Nanobody substitutions against an Acidobacteriota metallopeptidase family protein

Target, possibly one domain of the full protein: MRPREFEQLVEQALAELPDRFKSLIDNVAVVVEQEPDEEELLGLLRSEPPLPSQIVIYRGPILRIARNRRDAVRQIRETVIHELGHYFGLDDEGMAY

Starting nanobody: QVQLVESGGGSVQAGGSLRLSCAASGSTDSIDVMGWFRQAPGKEREGVAALLVAVGYPYYADSVKGRFTVSLDNAKNTVYLQMNSLKPEDTALYYCAAIHIEPDAPVGLVRHYYWGQGTQVTVSA

Here is the predicted structure of the unmutated complex.
Amino acid sequence: MRPREFEQLVEQALAELPDRFKSLIDNVAVVVEQEPDEEELLGLLRSEPPLPSQIVIYRGPILRIARNRRDAVRQIRETVIHELGHYFGLDDEGMAY
Amino acid sequence: QVQLVESGGGSVQAGGSLRLSCAASGSTDSIDVMGWFRQAPGKEREGVAALLVAVGYPYYADSVKGRFTVSLDNAKNTVYLQMNSLKPEDTALYYCAAIHIEPDAPVGLVRHYYWGQGTQVTVSA
């Protein structure tokens, strides 16, 4: 899958989000990068106030676990949603805030 | 504006199962997150499991992953916690929580929490 096609699938996943989520993330940038620096991450939330937050979607790791194009779309969607949960204050340890 | 009613707590032996329920009423259209916290005696309250209401996407604490399942019945505005393979360490007062989120311009969020009164879960060895 070429990088431009991957970026289009990310844009599709964002467009399919509920309107409620779109209204909550107006100032969040979603960017595609090829490879994470250290771990095999599918996505990452970068937050450095007062700068806008970034949701990073890693093309390499996602394409390595995806079994086909349909699975790649699903992995992208799930990765975007997972990182939005972090932006909303959820983490892998629960909702301690 | 939102009221949460919990049920399903009780006592069980280690290895057993329980299912908690939390029914939301009131201004439920504004709820963005529903989930569960717990607090054992002498410990801080900790998150257990939650989900994003609009898409049903779940999050779990590492200590419960694979044993607990959070789910939502949108028609009833009810979140469930299915608790399997229970351990004495799971003994706690379990609280349902709902969160309404608002933007906090230009780059933040404000979270408004609603809490149930809690339901006791006791797991004996």

The site covered two helical stretches of the target, R20 to L24 and E78 to F88, and nearby residues such as P18, N27, L90 and M95. At the start, the nanobody's CDR2 lay against target F21, I81 and H82, its CDR3 against L24, Y87 and F88, and its D32 paired with target R20. All structures and effects were computed, and none was measured in an experiment. Numbering is sequential along each chain, and all substitutions are in the nanobody.

1. A50->V/L52->G/I101->V lowered computed binding sharply from the starting design, leaving no reliable pose. In CDR2, A50 had rested on target M95 and L52 on F21, G85 and L90, while I101 in CDR3 had covered L24 and F88. Shortening two hydrophobic side chains probably left this greasy surface poorly filled.

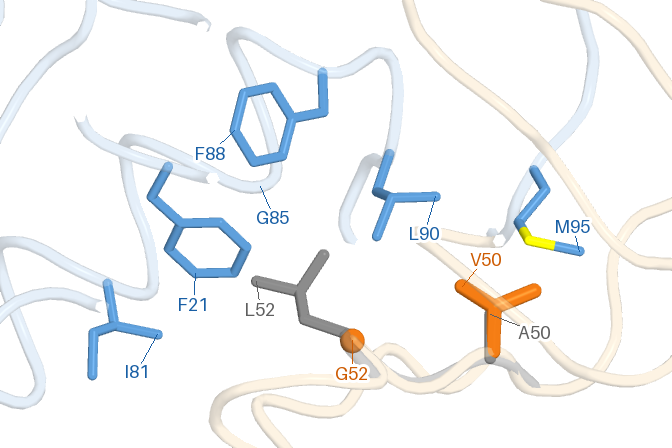
L52->G and A50->V on the earlier design's pose near target F21, L90 and M95, with old side chains gray, new ones orange and target residues blue. Here and below, any dashes link polar atoms that lie close in one sampled model; the description keeps to bonds found in a majority of the models.

2. V33->Q/G35->Y/Y59->W was predicted to weaken binding greatly, and the complex could not be modelled with confidence. In CDR1, V33 had touched target L90 and G35 had grazed M95. Y59 in CDR2 had hydrogen-bonded to the backbone of target I81, H82 and G85. Tryptophan lacks its hydroxyl, and all three larger residues may have crowded the interface.

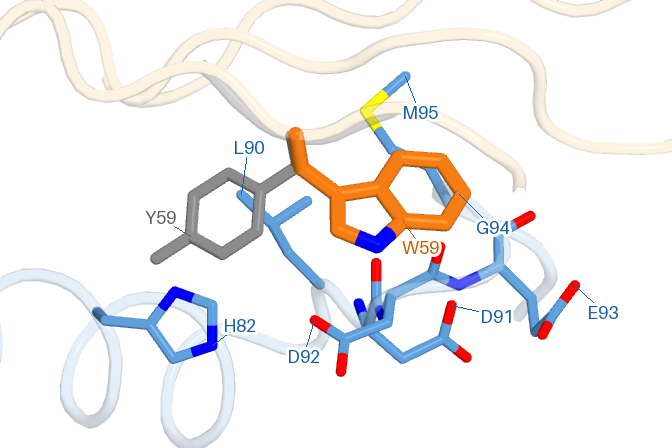
Y59->W on the earlier design's pose, near target H82, L90 and M95.

3. With V33->D/Y57->Q, computed binding fell steeply and no dependable pose emerged. Y57 in CDR2 had lain against target I81 and H82, hydrogen-bonding to the latter. Losing that ring, or placing a charge where valine had met target L90, could each have been costly.

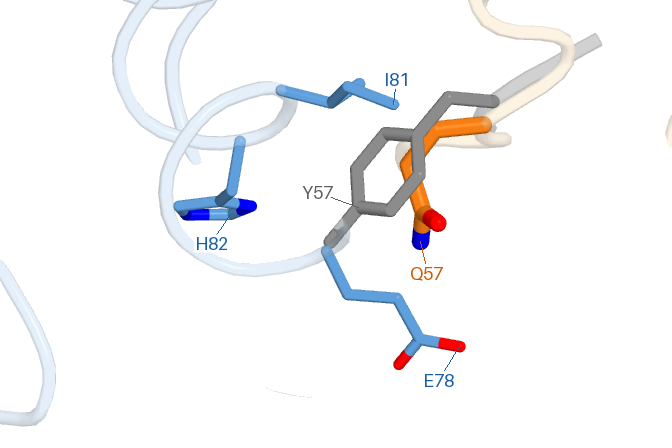
Y57->Q on the earlier design's pose, beside target E78, I81 and H82.

4. A54->V/Y59->W also sent computed binding far down, with the pose uncertain. A54 in CDR2 had contacted target P18 and F21. This second poor result with W59 cast suspicion on the loss of the tyrosine's hydrogen bonds, although the valine's effect could not be separated.

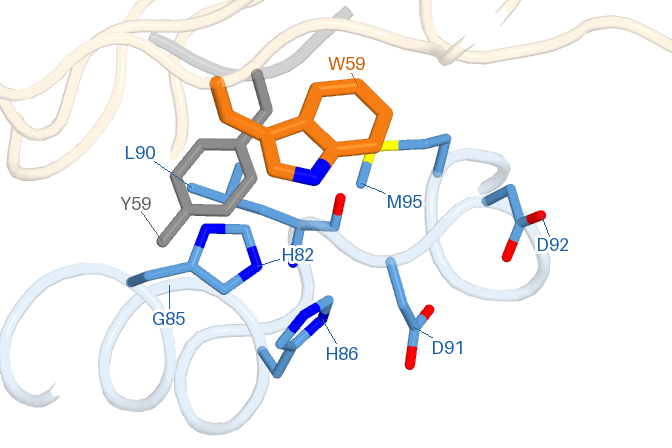
Y59->W near target H82, G85 and L90.

5. A54->L/P103->K was predicted to strengthen binding. L54 kept the contacts with target P18 and F21 and also reached R20. In CDR3, K103 still lay on target L24 and added a salt bridge to D26, as suits a greasy stem with a charged tip. Either gain may have outweighed the lost contact between nanobody V107 and target P52. This mutant became the best design so far, and both substitutions were carried forward.

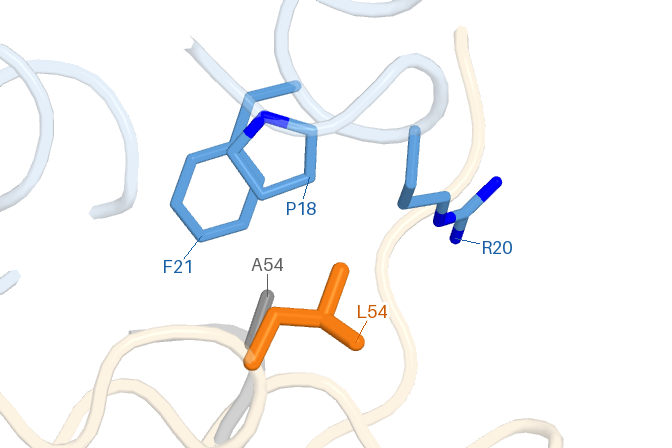
A54->L against target P18, R20 and F21.

6. K103->V/L109->Q made computed binding go down relative to mutant 5. V103 stayed on target L24 but gave up the salt bridge to D26. In CDR3, Q109 kept leucine's contacts with target Y87 and F88 and bonded to the Y87 backbone. Nanobody K65 also gained a salt bridge to target D92, and R111 a bond to the F88 backbone. These gains apparently did not repay the lost charge pair or the more polar residue against aromatic rings.

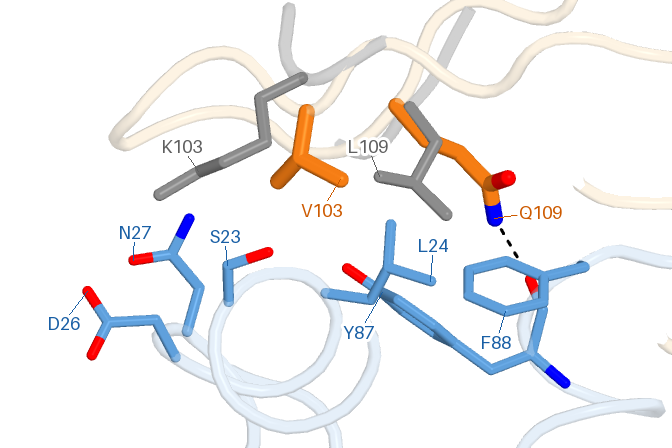
K103->V and L109->Q near target L24, D26, Y87 and F88.

7. Y57->S/L109->Y/R111->K was predicted to weaken binding. Serine only brushed target I81 and lost H82 altogether, while Y109 stayed on Y87 and F88. In CDR3, K111 bonded to the target F88 backbone, where arginine had made only glancing contact. Removal of the Y57 ring seemed the likeliest cost.

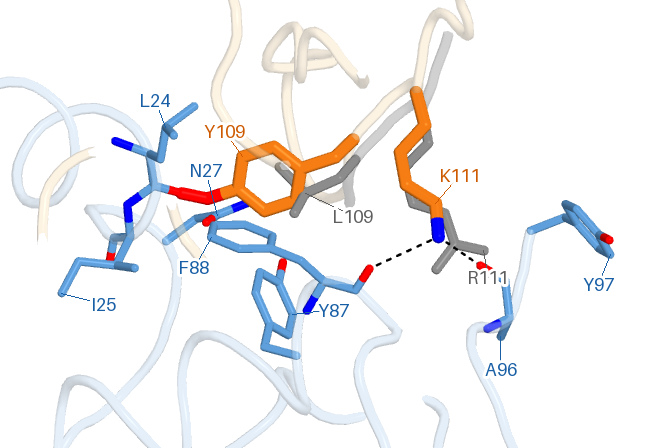
L109->Y and R111->K near target Y87, F88 and A96.

8. For Y59->K/L109->V, computed binding dropped a long way. K59 touched target L90 and D91 and formed a salt bridge with D92, but lost tyrosine's backbone bonds to I81, H82 and G85. The shorter V109 reached target Y87 but no longer F88. A surface charge pair was probably a poor exchange for that hydrogen bonding and packing.

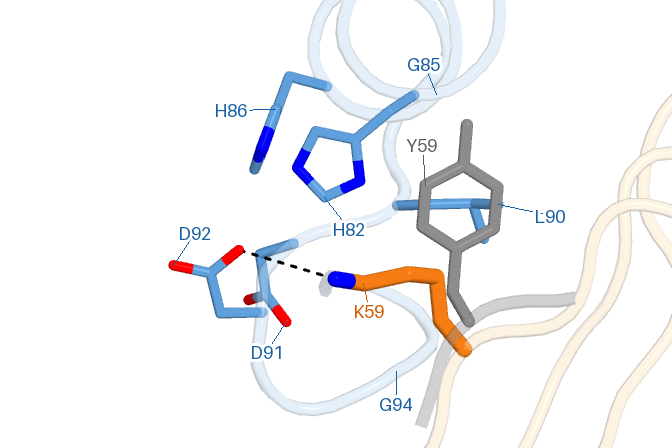
Y59->K near target H82, G85, L90 and D92.

9. Y57->T/I101->Y/K103->Y was predicted to weaken binding severely. Y101 preserved isoleucine's contacts with target R20, L24 and F88 and added a bond to the F88 backbone. However, T57 held only target I81, and Y103 traded L24 and D26 for N27. Losing both H82 and the salt bridge plausibly dominated.

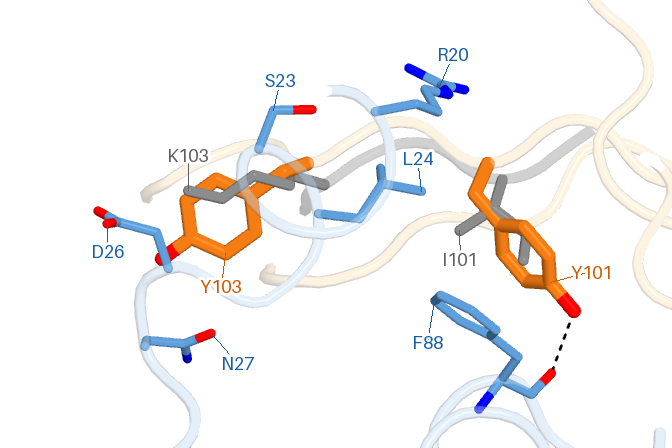
I101->Y and K103->Y near target L24, D26, N27 and F88.

10. V55->M/G108->I/Y113->H brought a large fall in computed binding and no trustworthy pose. V55 in CDR2 had nestled among target P18, F21 and I81. In CDR3, G108 had skimmed target Y87, and Y113 had touched Y97 and bonded to the A96 backbone. Methionine may have been too long, or the loop may have needed glycine's flexibility.

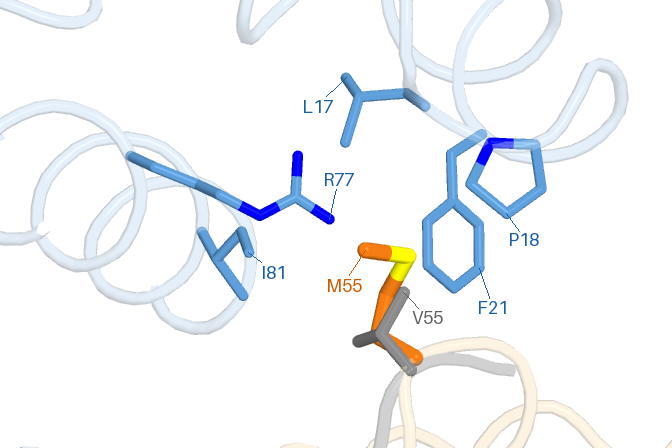
V55->M among target P18, F21 and I81.

11. L52->R/Y57->P/L109->K was predicted to weaken binding drastically, and the nanobody could not be placed reliably. The substitutions put positive charges where leucines had met target F21, F88, L90 and Y87, a surface ill suited to burying them. Proline also removed the ring that had lain on target H82 and may have distorted CDR2.

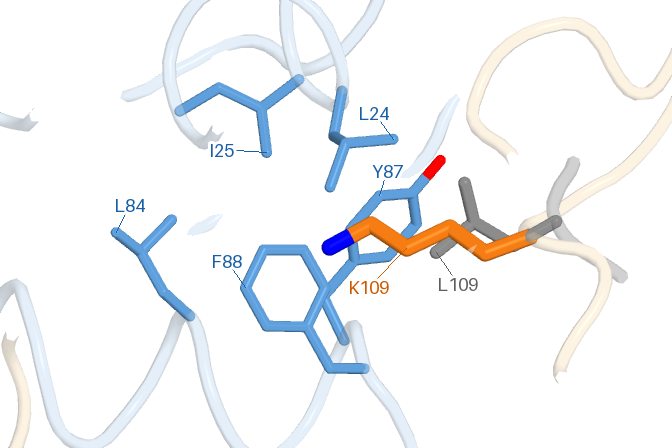
L109->K on the earlier design's pose, near target L24, Y87 and F88.

12. Computed binding went far down with D32->G/P106->E/Y113->R. Glycine removed the CDR1 salt bridge to target R20, and E106 in CDR3 made no lasting contact. R113 exchanged target A96 and Y97 for a salt bridge with D92. Despite small gains elsewhere, nanobody L54, V55 and I101 lost contacts with target P18, I81 and R20, respectively, suggesting that this side of the interface had loosened.

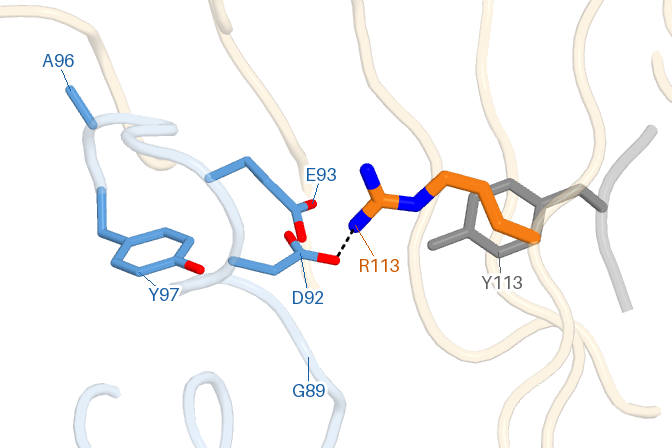
Y113->R near target D92, A96 and Y97.

13. L52->F/Y57->H/R111->Y cut computed binding heavily and gave no credible pose. Phenylalanine is hydrophobic but may not have fitted leucine's space among target F21, F88 and L90. Histidine offered a smaller ring to target I81 and H82, and Y111 added bulk near F88 and G89. The cause could not be narrowed further.

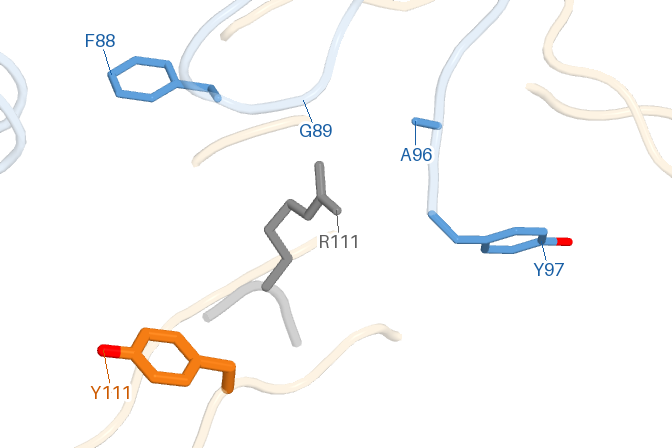
R111->Y on the earlier design's pose, near target F88, G89 and A96.

14. L52->Y/G108->W was likewise predicted to weaken binding greatly, with the pose unresolved. Both substitutions introduced large rings, one by target F21 and L90 and one by Y87, so crowding was plausible. Smaller, charged and aromatic replacements for L52 had all fared badly, though always alongside other changes.

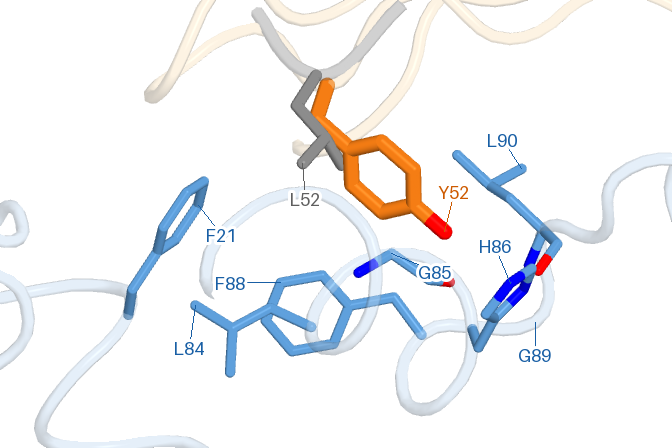
L52->Y on the earlier design's pose, among target F21, F88 and L90.

15. With Y57->T/H100->A/L109->W, computed binding fell sharply and no convincing complex formed. H100 in CDR3 had only grazed target R20. The loss of the Y57 ring and tryptophan's bulk against target Y87 and F88 were more obvious suspects, although histidine could have supported the loop.

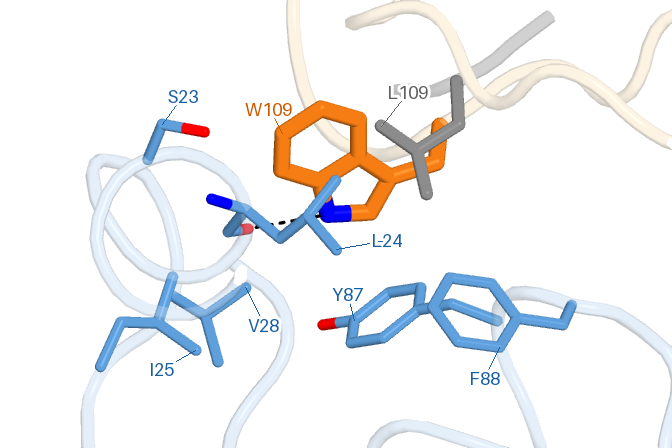
L109->W near target L24, Y87 and F88.

16. A50->Y/Y57->Q was predicted to weaken binding. Y50 lost alanine's contact with target M95 and scarcely reached G85, so its extra size bought little. Q57 kept target I81 but lost H82, as threonine had in mutant 9.

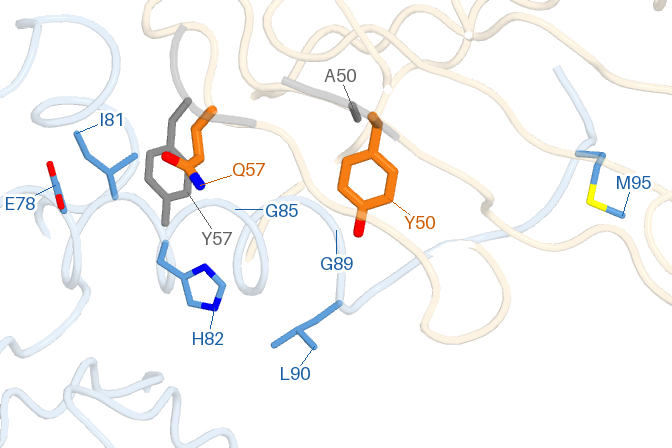
Y57->Q and A50->Y near target I81, H82, G85 and M95.

17. A105->G/P106->D/R111->K, all in CDR3, made computed binding go up from mutant 5. Position 105 made no stable contact before or after. D106 hydrogen-bonded through its backbone to target N27, which proline had only brushed. K111 bonded to the backbone of target F88 and G89, whose carbonyls suit an amino group, and nanobody Y59 gained contact with M95. A more flexible loop may have helped, but no single substitution could be credited, and K111 had also appeared in the poorer mutant 7. All three were kept.

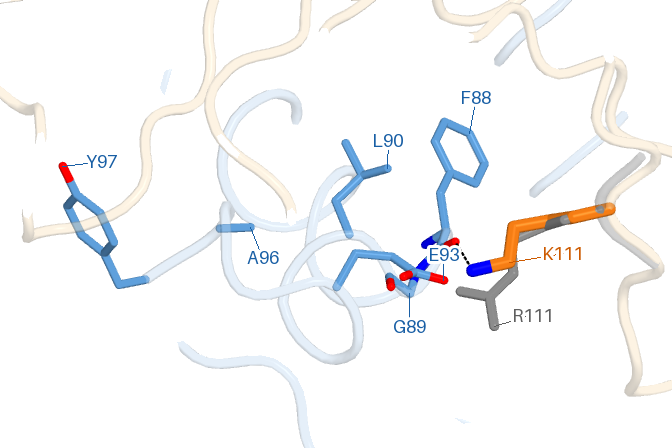
R111->K near target F88 and G89.

Mutant 17 was the best design overall, carrying A54->L/P103->K/A105->G/P106->D/R111->K. Its predicted binding was far stronger than that of the start, and its modelled interface was moderately confident.

Final nanobody: QVQLVESGGGSVQAGGSLRLSCAASGSTDSIDVMGWFRQAPGKEREGVAALLVLVGYPYYADSVKGRFTVSLDNAKNTVYLQMNSLKPEDTALYYCAAIHIEKDGDVGLVKHYYWGQGTQVTVSA

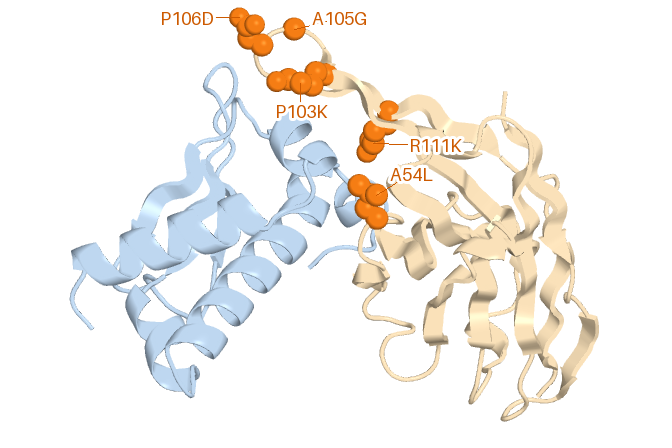
The final complex, with the target pale blue, the nanobody pale orange and side chains that differ from the start as orange spheres.

The predictions favored medium-sized aliphatic side chains over the target's hydrophobic surface: nanobody L52, L54 and V55 around target F21, and I101 and L109 around F88. They favored tyrosine at both 57 and 59, supplying rings and hydrogen bonds to the target helix at I81, H82 and G85. Every mutant that replaced either tyrosine had lower computed binding.

Around this core, the predictions favored nanobody D32 opposite target R20, K103 opposite D26, K111 at the F88 and G89 backbone, and G105 and D106 in the loop near N27. They disfavored large rings at nanobody 50, 52 and 108, charges against the hydrophobic surface, and giving up existing contacts for a salt bridge to target D92. Because substitutions always came in groups, these preferences remained inferences.